Engineer: The target is the immunity protein Imm1 from Variovorax, and the binder is a nanobody. The site is mostly strands and their adjoining loops.

Target sequence: MIDVTLNGELRAVASPQALRTALARFDADLPHYELWLCVPDGPSLCMLRSGPDAWLMHLRHPGDPGFTSEGDTARDGVAHYTLSNGQVDEYPLAWCIGLPRCHDAVVHFFASAGGRFDGVAWRES

Starting nanobody: EVQLVESGGGLVQTGDSLRLSCAASGSGGSILISAWFRQAPGKQRELVARVLRQGSTAYADFAKVRFTISRDTAKQTVYLQMSSLRPEDTAVYYCAVHNPLGTYWGQGTQVTVSS

Analyst: Numbering is sequential along each chain, not by an antibody scheme. The nanobody's CDR1 lies against target W36, M57 and L59, CDR2 reaches target E34, W36 and P62, and CDR3 meets target P65, Y91 and W95. All structures and binding outcomes here are computed, and none has been measured.

Engineer: Binder G29 grazes target D89 and Y91, while binder R53 has a salt bridge to target E34, a hydrogen bond to N85 and contact with L83. How does G29F/R53S rank against the start?

Analyst: The variant is predicted to bind more strongly and becomes the parent. Binder S53 hydrogen-bonds to target E34 and W36, while binder F29 only brushes target Q87. A small polar group may fit beside these residues better than arginine, though either edit could be responsible.

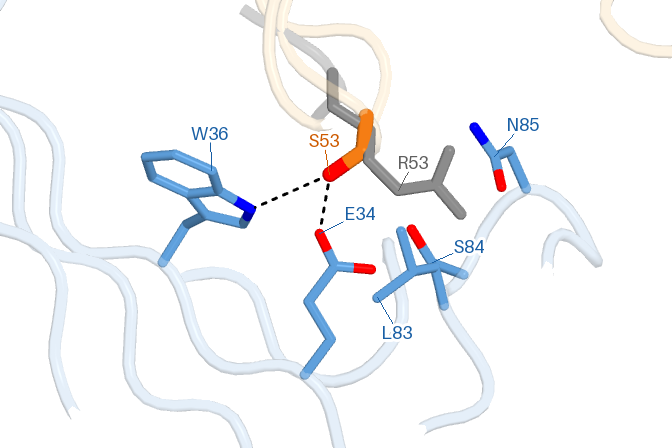
R53S with target E34, W36, L83 and N85, showing the old side chain in gray, the new in orange and target residues in blue. Throughout, dashed lines are the polar contacts of just the one model drawn; a bond that most other predictions lack is treated as absent in the text.

Engineer: Binder S30 hydrogen-bonds to target D89, and I31 skims that area. Binder L32 rests on target M57 and L83, and L52 on target W36. Should S30N/I31V/L32H/L52R keep, gain or lose binding?

Analyst: It is predicted to lose a great deal, with no reliable placement on the target. Putting polar groups against greasy surfaces in place of both leucines is a plausible cause.

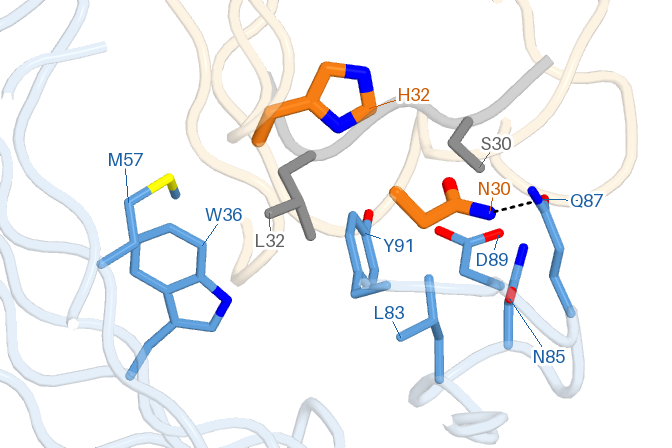
L32H and S30N with target W36, M57, L83 and D89.

Engineer: Binder I31 lightly touches target L83, Q87 and D89, and Q54 lies against target T5 and W36. Is I31V/Q54R a gain-of-binding variant?

Analyst: No, a large loss is predicted, and the parent stays. The modeled complex is too uncertain for contacts to explain why.

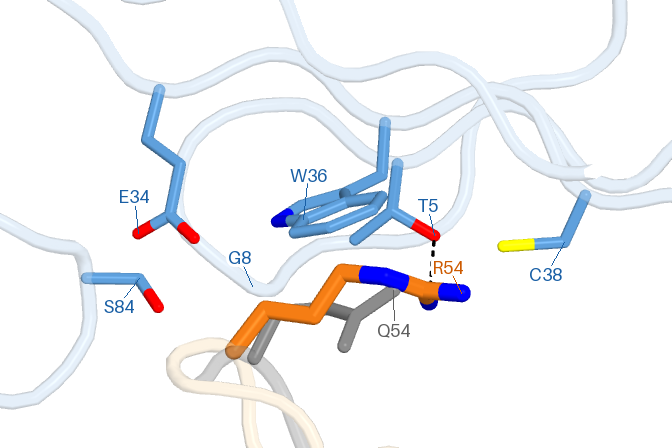
Q54R with target T5, G8 and W36.

Engineer: In CDR3, H98 hydrogen-bonds to the backbone of target P65, and P100 nestles among target W55, M57, T68, Y91 and W95. Should H98W/P100A bind worse than the parent?

Analyst: No, it is expected to bind better, and both edits carry forward. Binder W98 lies along target G63, D64 and P65 and hydrogen-bonds to the D64 backbone, while A100 retains most of proline's contacts. The indole probably suits this loop by combining a broad face with a hydrogen-bond donor, but its share is not isolated.

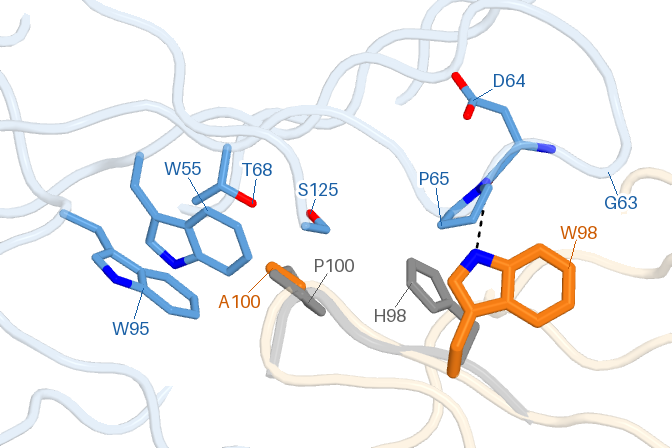
H98W and P100A with target W55, G63, D64, P65 and W95.

Engineer: Binder L32 now only skims the target, I33 contacts target M57 and L59, Q54 hydrogen-bonds to target T5, and W98 covers the target's D64 loop. Does L32W/I33M/Q54Y/W98F strengthen the hold?

Analyst: No, predicted binding gets much weaker. Binder W32 reaches target W55, M57 and T68, but M33 makes only glancing contact, Y54 loses the hydrogen bond, and F98 keeps just target P65. The new bulk apparently cannot replace what is lost.

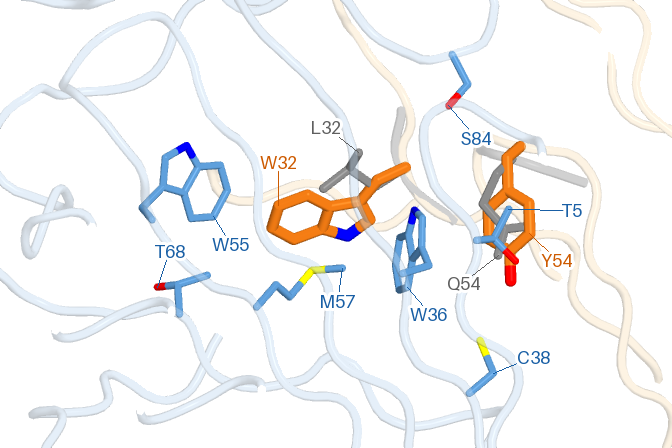
L32W and Q54Y with target T5, W36, W55 and M57.

Engineer: Binder L52 touches target W36, A58 touches target P62, N99 touches target Y91, and T103 has no lasting partner. Which binds more strongly, L52M/A58Y/N99T/T103V or the parent?

Analyst: The variant, by prediction, so it becomes the parent. Binder M52 spans target W36 and C38, and Y58 hydrogen-bonds to target D3 while lying against C38 and P40. Binder V103 picks up target P65, though T99 lets go of target Y91. Elsewhere, binder F29 settles against target Y91 and W95. Wider nonpolar coverage probably helps, with no single edit proven responsible.

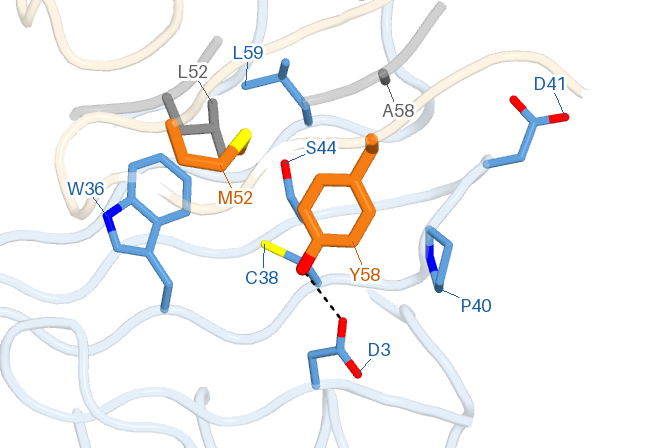
L52M and A58Y with target D3, W36, C38 and P40.

Engineer: Binder F29 has those aromatic partners, and I33 sits on target W36, M57 and L59. Is F29D/I33L expected to keep, gain or lose binding?

Analyst: It is expected to lose heavily. Binder D29 puts a negative charge near target D89, and L33 barely reaches isoleucine's partners. Repulsion and lost packing may both contribute.

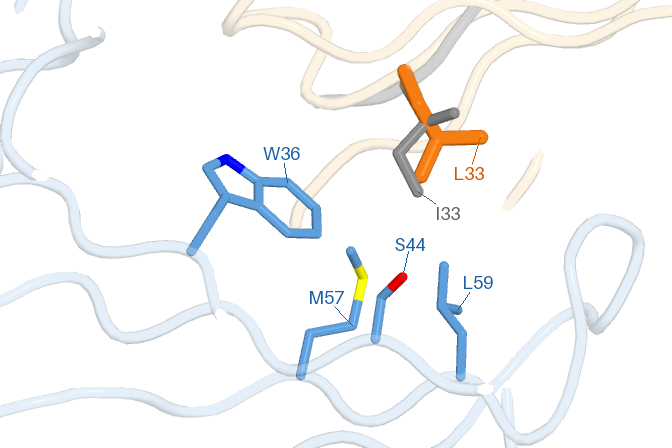
I33L with target W36, M57 and L59.

Engineer: F29G/M52W removes the binder's ring from target Y91 and W95 and replaces its methionine on target W36 and C38. Does that count as a gain of binding?

Analyst: No, the predicted loss is large. Binder W52 keeps methionine's partners, whereas G29 has no stable contact. That points toward the missing ring, although tryptophan could also crowd its neighbors.

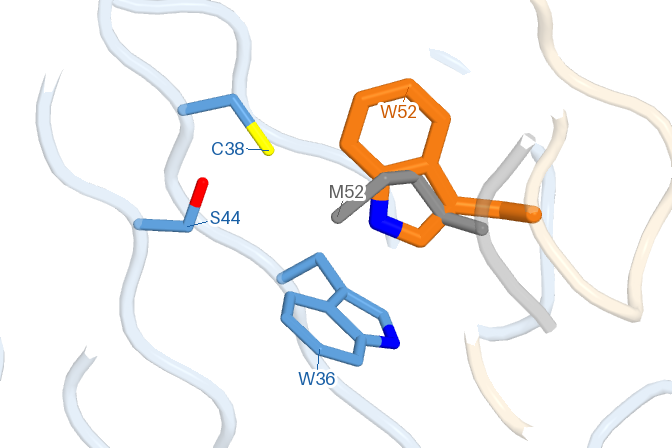
M52W with target W36, C38 and S44.

Engineer: Binder R50 hydrogen-bonds to the backbone of target V39 and P40 and touches P62, while I33 spans target W36, M57 and L59. Should I33L/R50W bind worse than the parent?

Analyst: No, it is predicted to be about the same, and the parent stays. Binder L33 keeps target W36, and W50 keeps target P62 without the hydrogen bonds. New contacts, binder W98 with target M57 and binder W105 with target G63, may compensate. Tolerance of I33L here suggests that F29D drove the earlier loss.

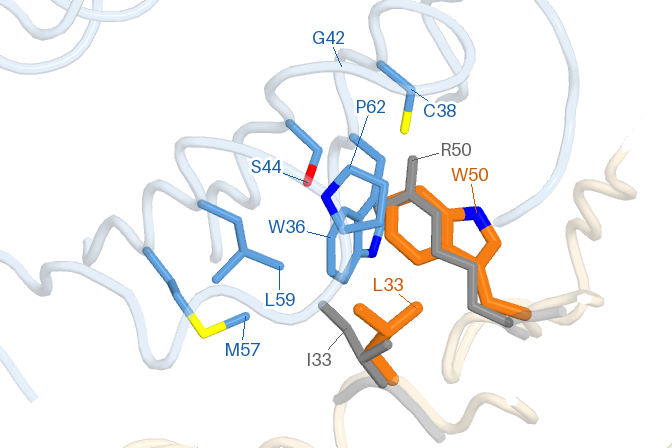
R50W and I33L with target W36, M57, L59 and P62.

Engineer: Binder Q54 hydrogen-bonds to target T5 and touches G8 and W36, and binder Y58 engages target D3, C38 and P40. Does Q54G/Y58A tighten the hold?

Analyst: No, modeled binding gets weaker. Binder G54 merely grazes target G8 and S84, and A58 has no steady partner. Each edit removes both packing and a hydrogen bond, so both plausibly cost something.

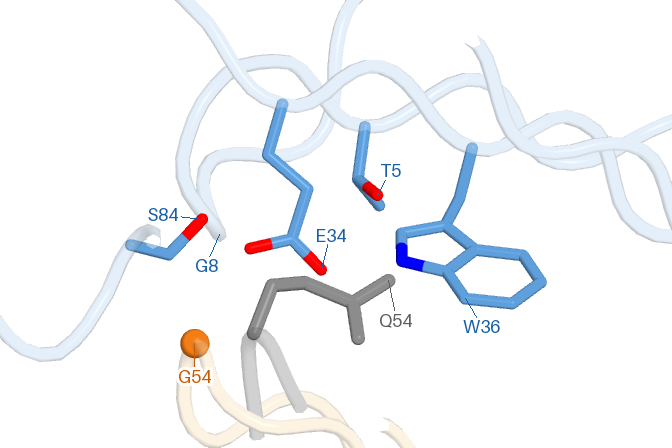
Q54G with target T5, G8, W36 and S84.

Engineer: Binder S56 brushes target T5, and W98 now covers target L59, P62, G63 and D64. How does S56N/W98S rank against the parent?

Analyst: The parent is predicted to bind far more strongly. Binder N56 remains marginal, and S98 makes no lasting contact. The likelier cause is that serine is too short to cover the target loop.

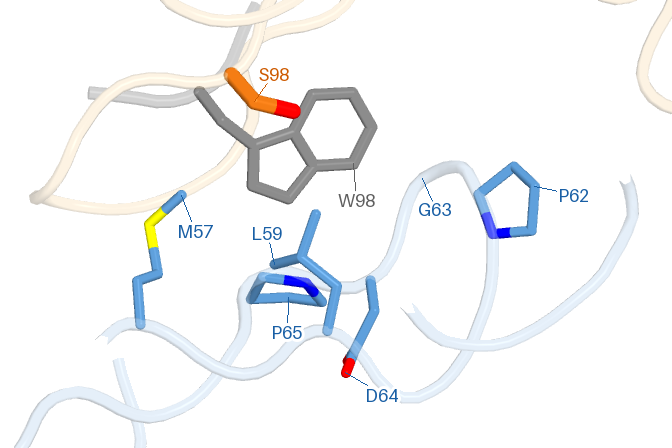
W98S with target L59, P62, G63 and D64.

Engineer: Binder L32 sits among target W36, W55, M57 and L83, and V103 leans on target P65. Would L32E/V103W keep, gain or lose binding?

Analyst: A large loss is expected, and no dependable binding arrangement emerges. Burying a carboxylate in that hydrophobic patch should be costly, though the bulk of binder W103 may also interfere.

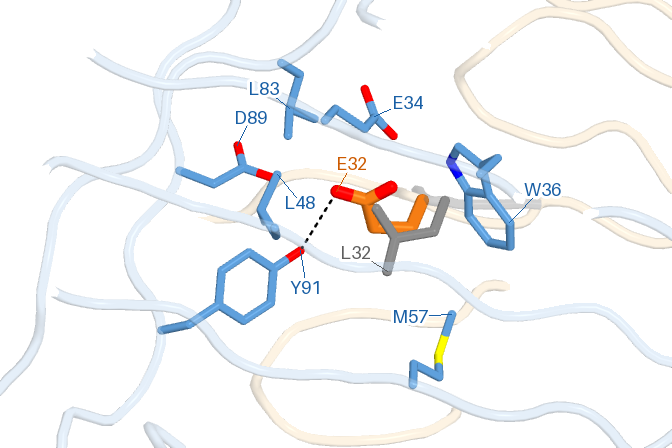
L32E with target W36, M57, L83 and D89.

Engineer: S53I/W98V replaces the binder's serine bonded to target E34 and W36, and its tryptophan on the target's D64 loop. Is it a gain-of-binding variant?

Analyst: No, computed binding falls sharply. Binder I53 touches target W36, L83 and N85 without hydrogen bonds, and V98 reaches only target L59. Hydrophobic contact alone seems a poor substitute for the polar bonds and broad ring.

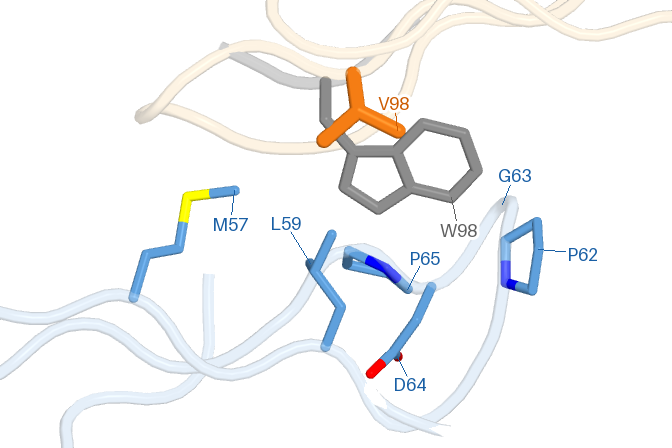
W98V with target L59, P62, G63 and D64.

Engineer: Binder Q54 bonds to target T5, and G102 skims target P65 and S125. Should Q54R/G102T bind worse than the parent?

Analyst: Yes, far worse by prediction, with no trustworthy pose. Both variants containing Q54R behave this way, suggesting that arginine fits poorly beside target T5 and W36, although neither tests it alone.

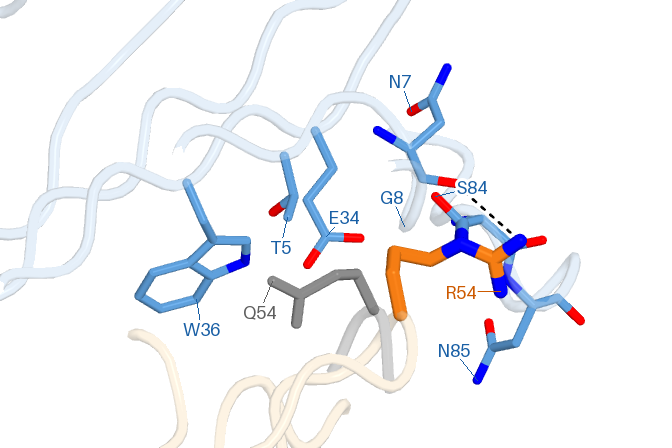
Q54R with target T5, N7, G8 and W36.

Engineer: Y58H/G102H changes that same glycine and the binder's tyrosine on target D3, C38 and P40. Does it strengthen binding?

Analyst: No, binding is predicted to weaken. Binder H58 retains target C38 and P40 but loses D3, and H102 just brushes target S125. Histidine may be too short to supply tyrosine's hydrogen bond, and new backbone bonds from CDR3 apparently do not compensate.

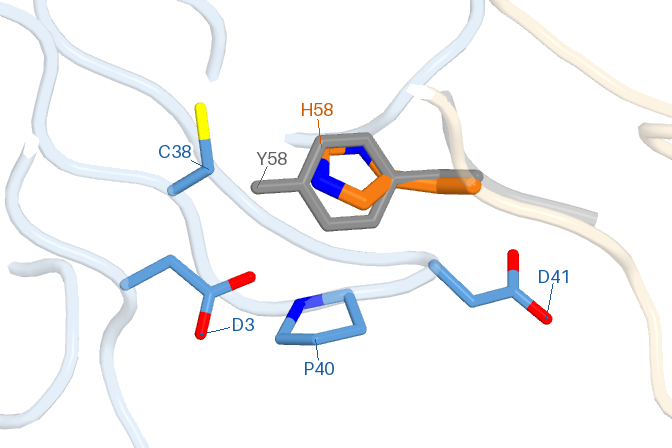
Y58H with target D3, C38, P40 and D41.

Engineer: Binder F29 and L101 both touch target W95, Y58 bonds to target D3, and W98 to the target's D64 backbone. Which is stronger, F29I/Y58S/W98R/L101I or the parent?

Analyst: The parent, by a wide predicted margin. Binder I29 meets target D89 and Y91, and R98 contacts target M57 and L59 and bonds to the P65 backbone. Binder S58 and I101 hardly reach the target. Losing three aromatic rings probably strips away too much fitted surface.

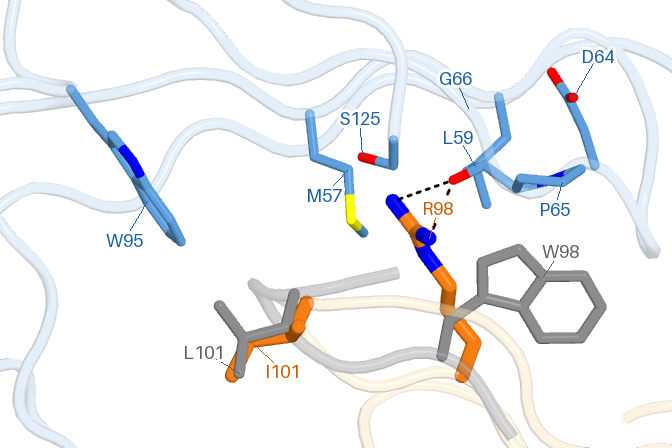
W98R and L101I with target M57, L59, P65, W95 and S125.

Engineer: Binder F29 rests on target Y91 and W95, and S53 bonds to target E34 and W36. Is F29N/S53K likely to keep, gain or lose binding?

Analyst: It is predicted to lose a lot. Binder K53 forms a salt bridge with target E34 and a hydrogen bond to S84, while binder N29 touches target D89 and bonds to the E90 backbone. These polar contacts may not repay the cost of shedding water and losing aromatic packing.

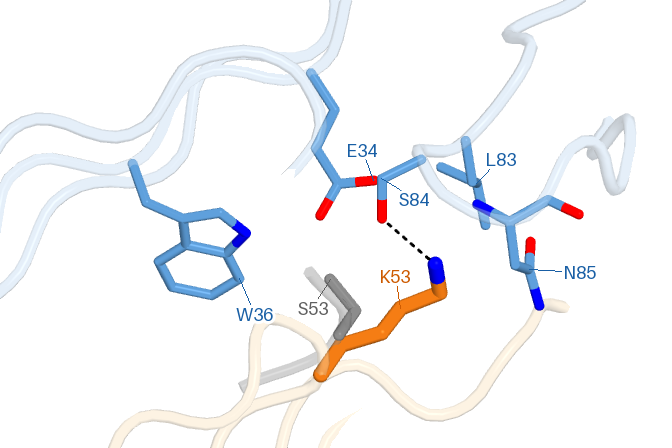
S53K with target E34, W36 and S84.

Engineer: Which design comes out best overall?

Analyst: The one carrying G29F/L52M/R53S/A58Y/H98W/N99T/P100A/T103V. It is predicted to bind far better than the start, with a confidently modeled interface.

Its sequence: EVQLVESGGGLVQTGDSLRLSCAASGSGFSILISAWFRQAPGKQRELVARVMSQGSTYYADFAKVRFTISRDTAKQTVYLQMSSLRPEDTAVYYCAVWTALGVYWGQGTQVTVSS

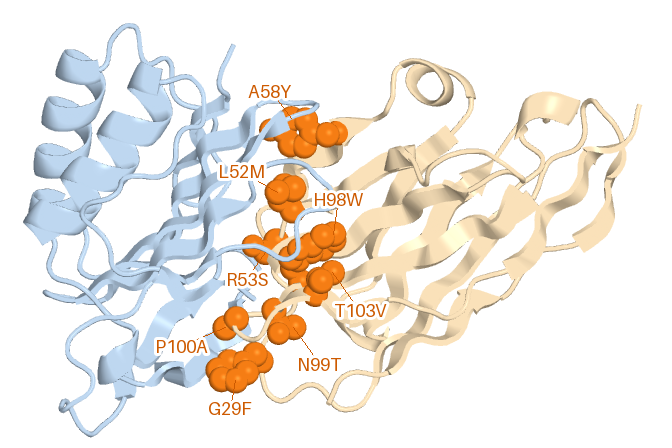
The whole final complex, with the target in pale blue, the binder in pale orange and side chains that differ from the start as orange spheres.

Engineer: What does this target want from a binder?

Analyst: The predictions favor a hydrophobic center surrounded by aromatic rings and well-placed hydrogen bonds. Because the edits come in groups, each position's preference is an inference.

In the center, they favor medium-sized nonpolar side chains, with binder L32, I33 and M52 together covering target W36, C38, W55, M57, L59 and L83. Around them, binder F29 meets target Y91 and W95, with binder A100 and L101 alongside. Binder Y58 and W98 each supply a ring and a hydrogen bond, to target D3 and the D64 backbone respectively. Neutral polar side chains complete the interface: binder S30 for target Q87 and D89, binder S53 for target E34 and W36, and binder Q54 for target T5.

Binder positions 33 and 50 show some latitude, at least when changed together. The predictions argue against giving up the binder's F29, Y58 or W98, against polar or oversized residues at 32, and against long positive side chains at 53 or 54, even where a salt bridge is available.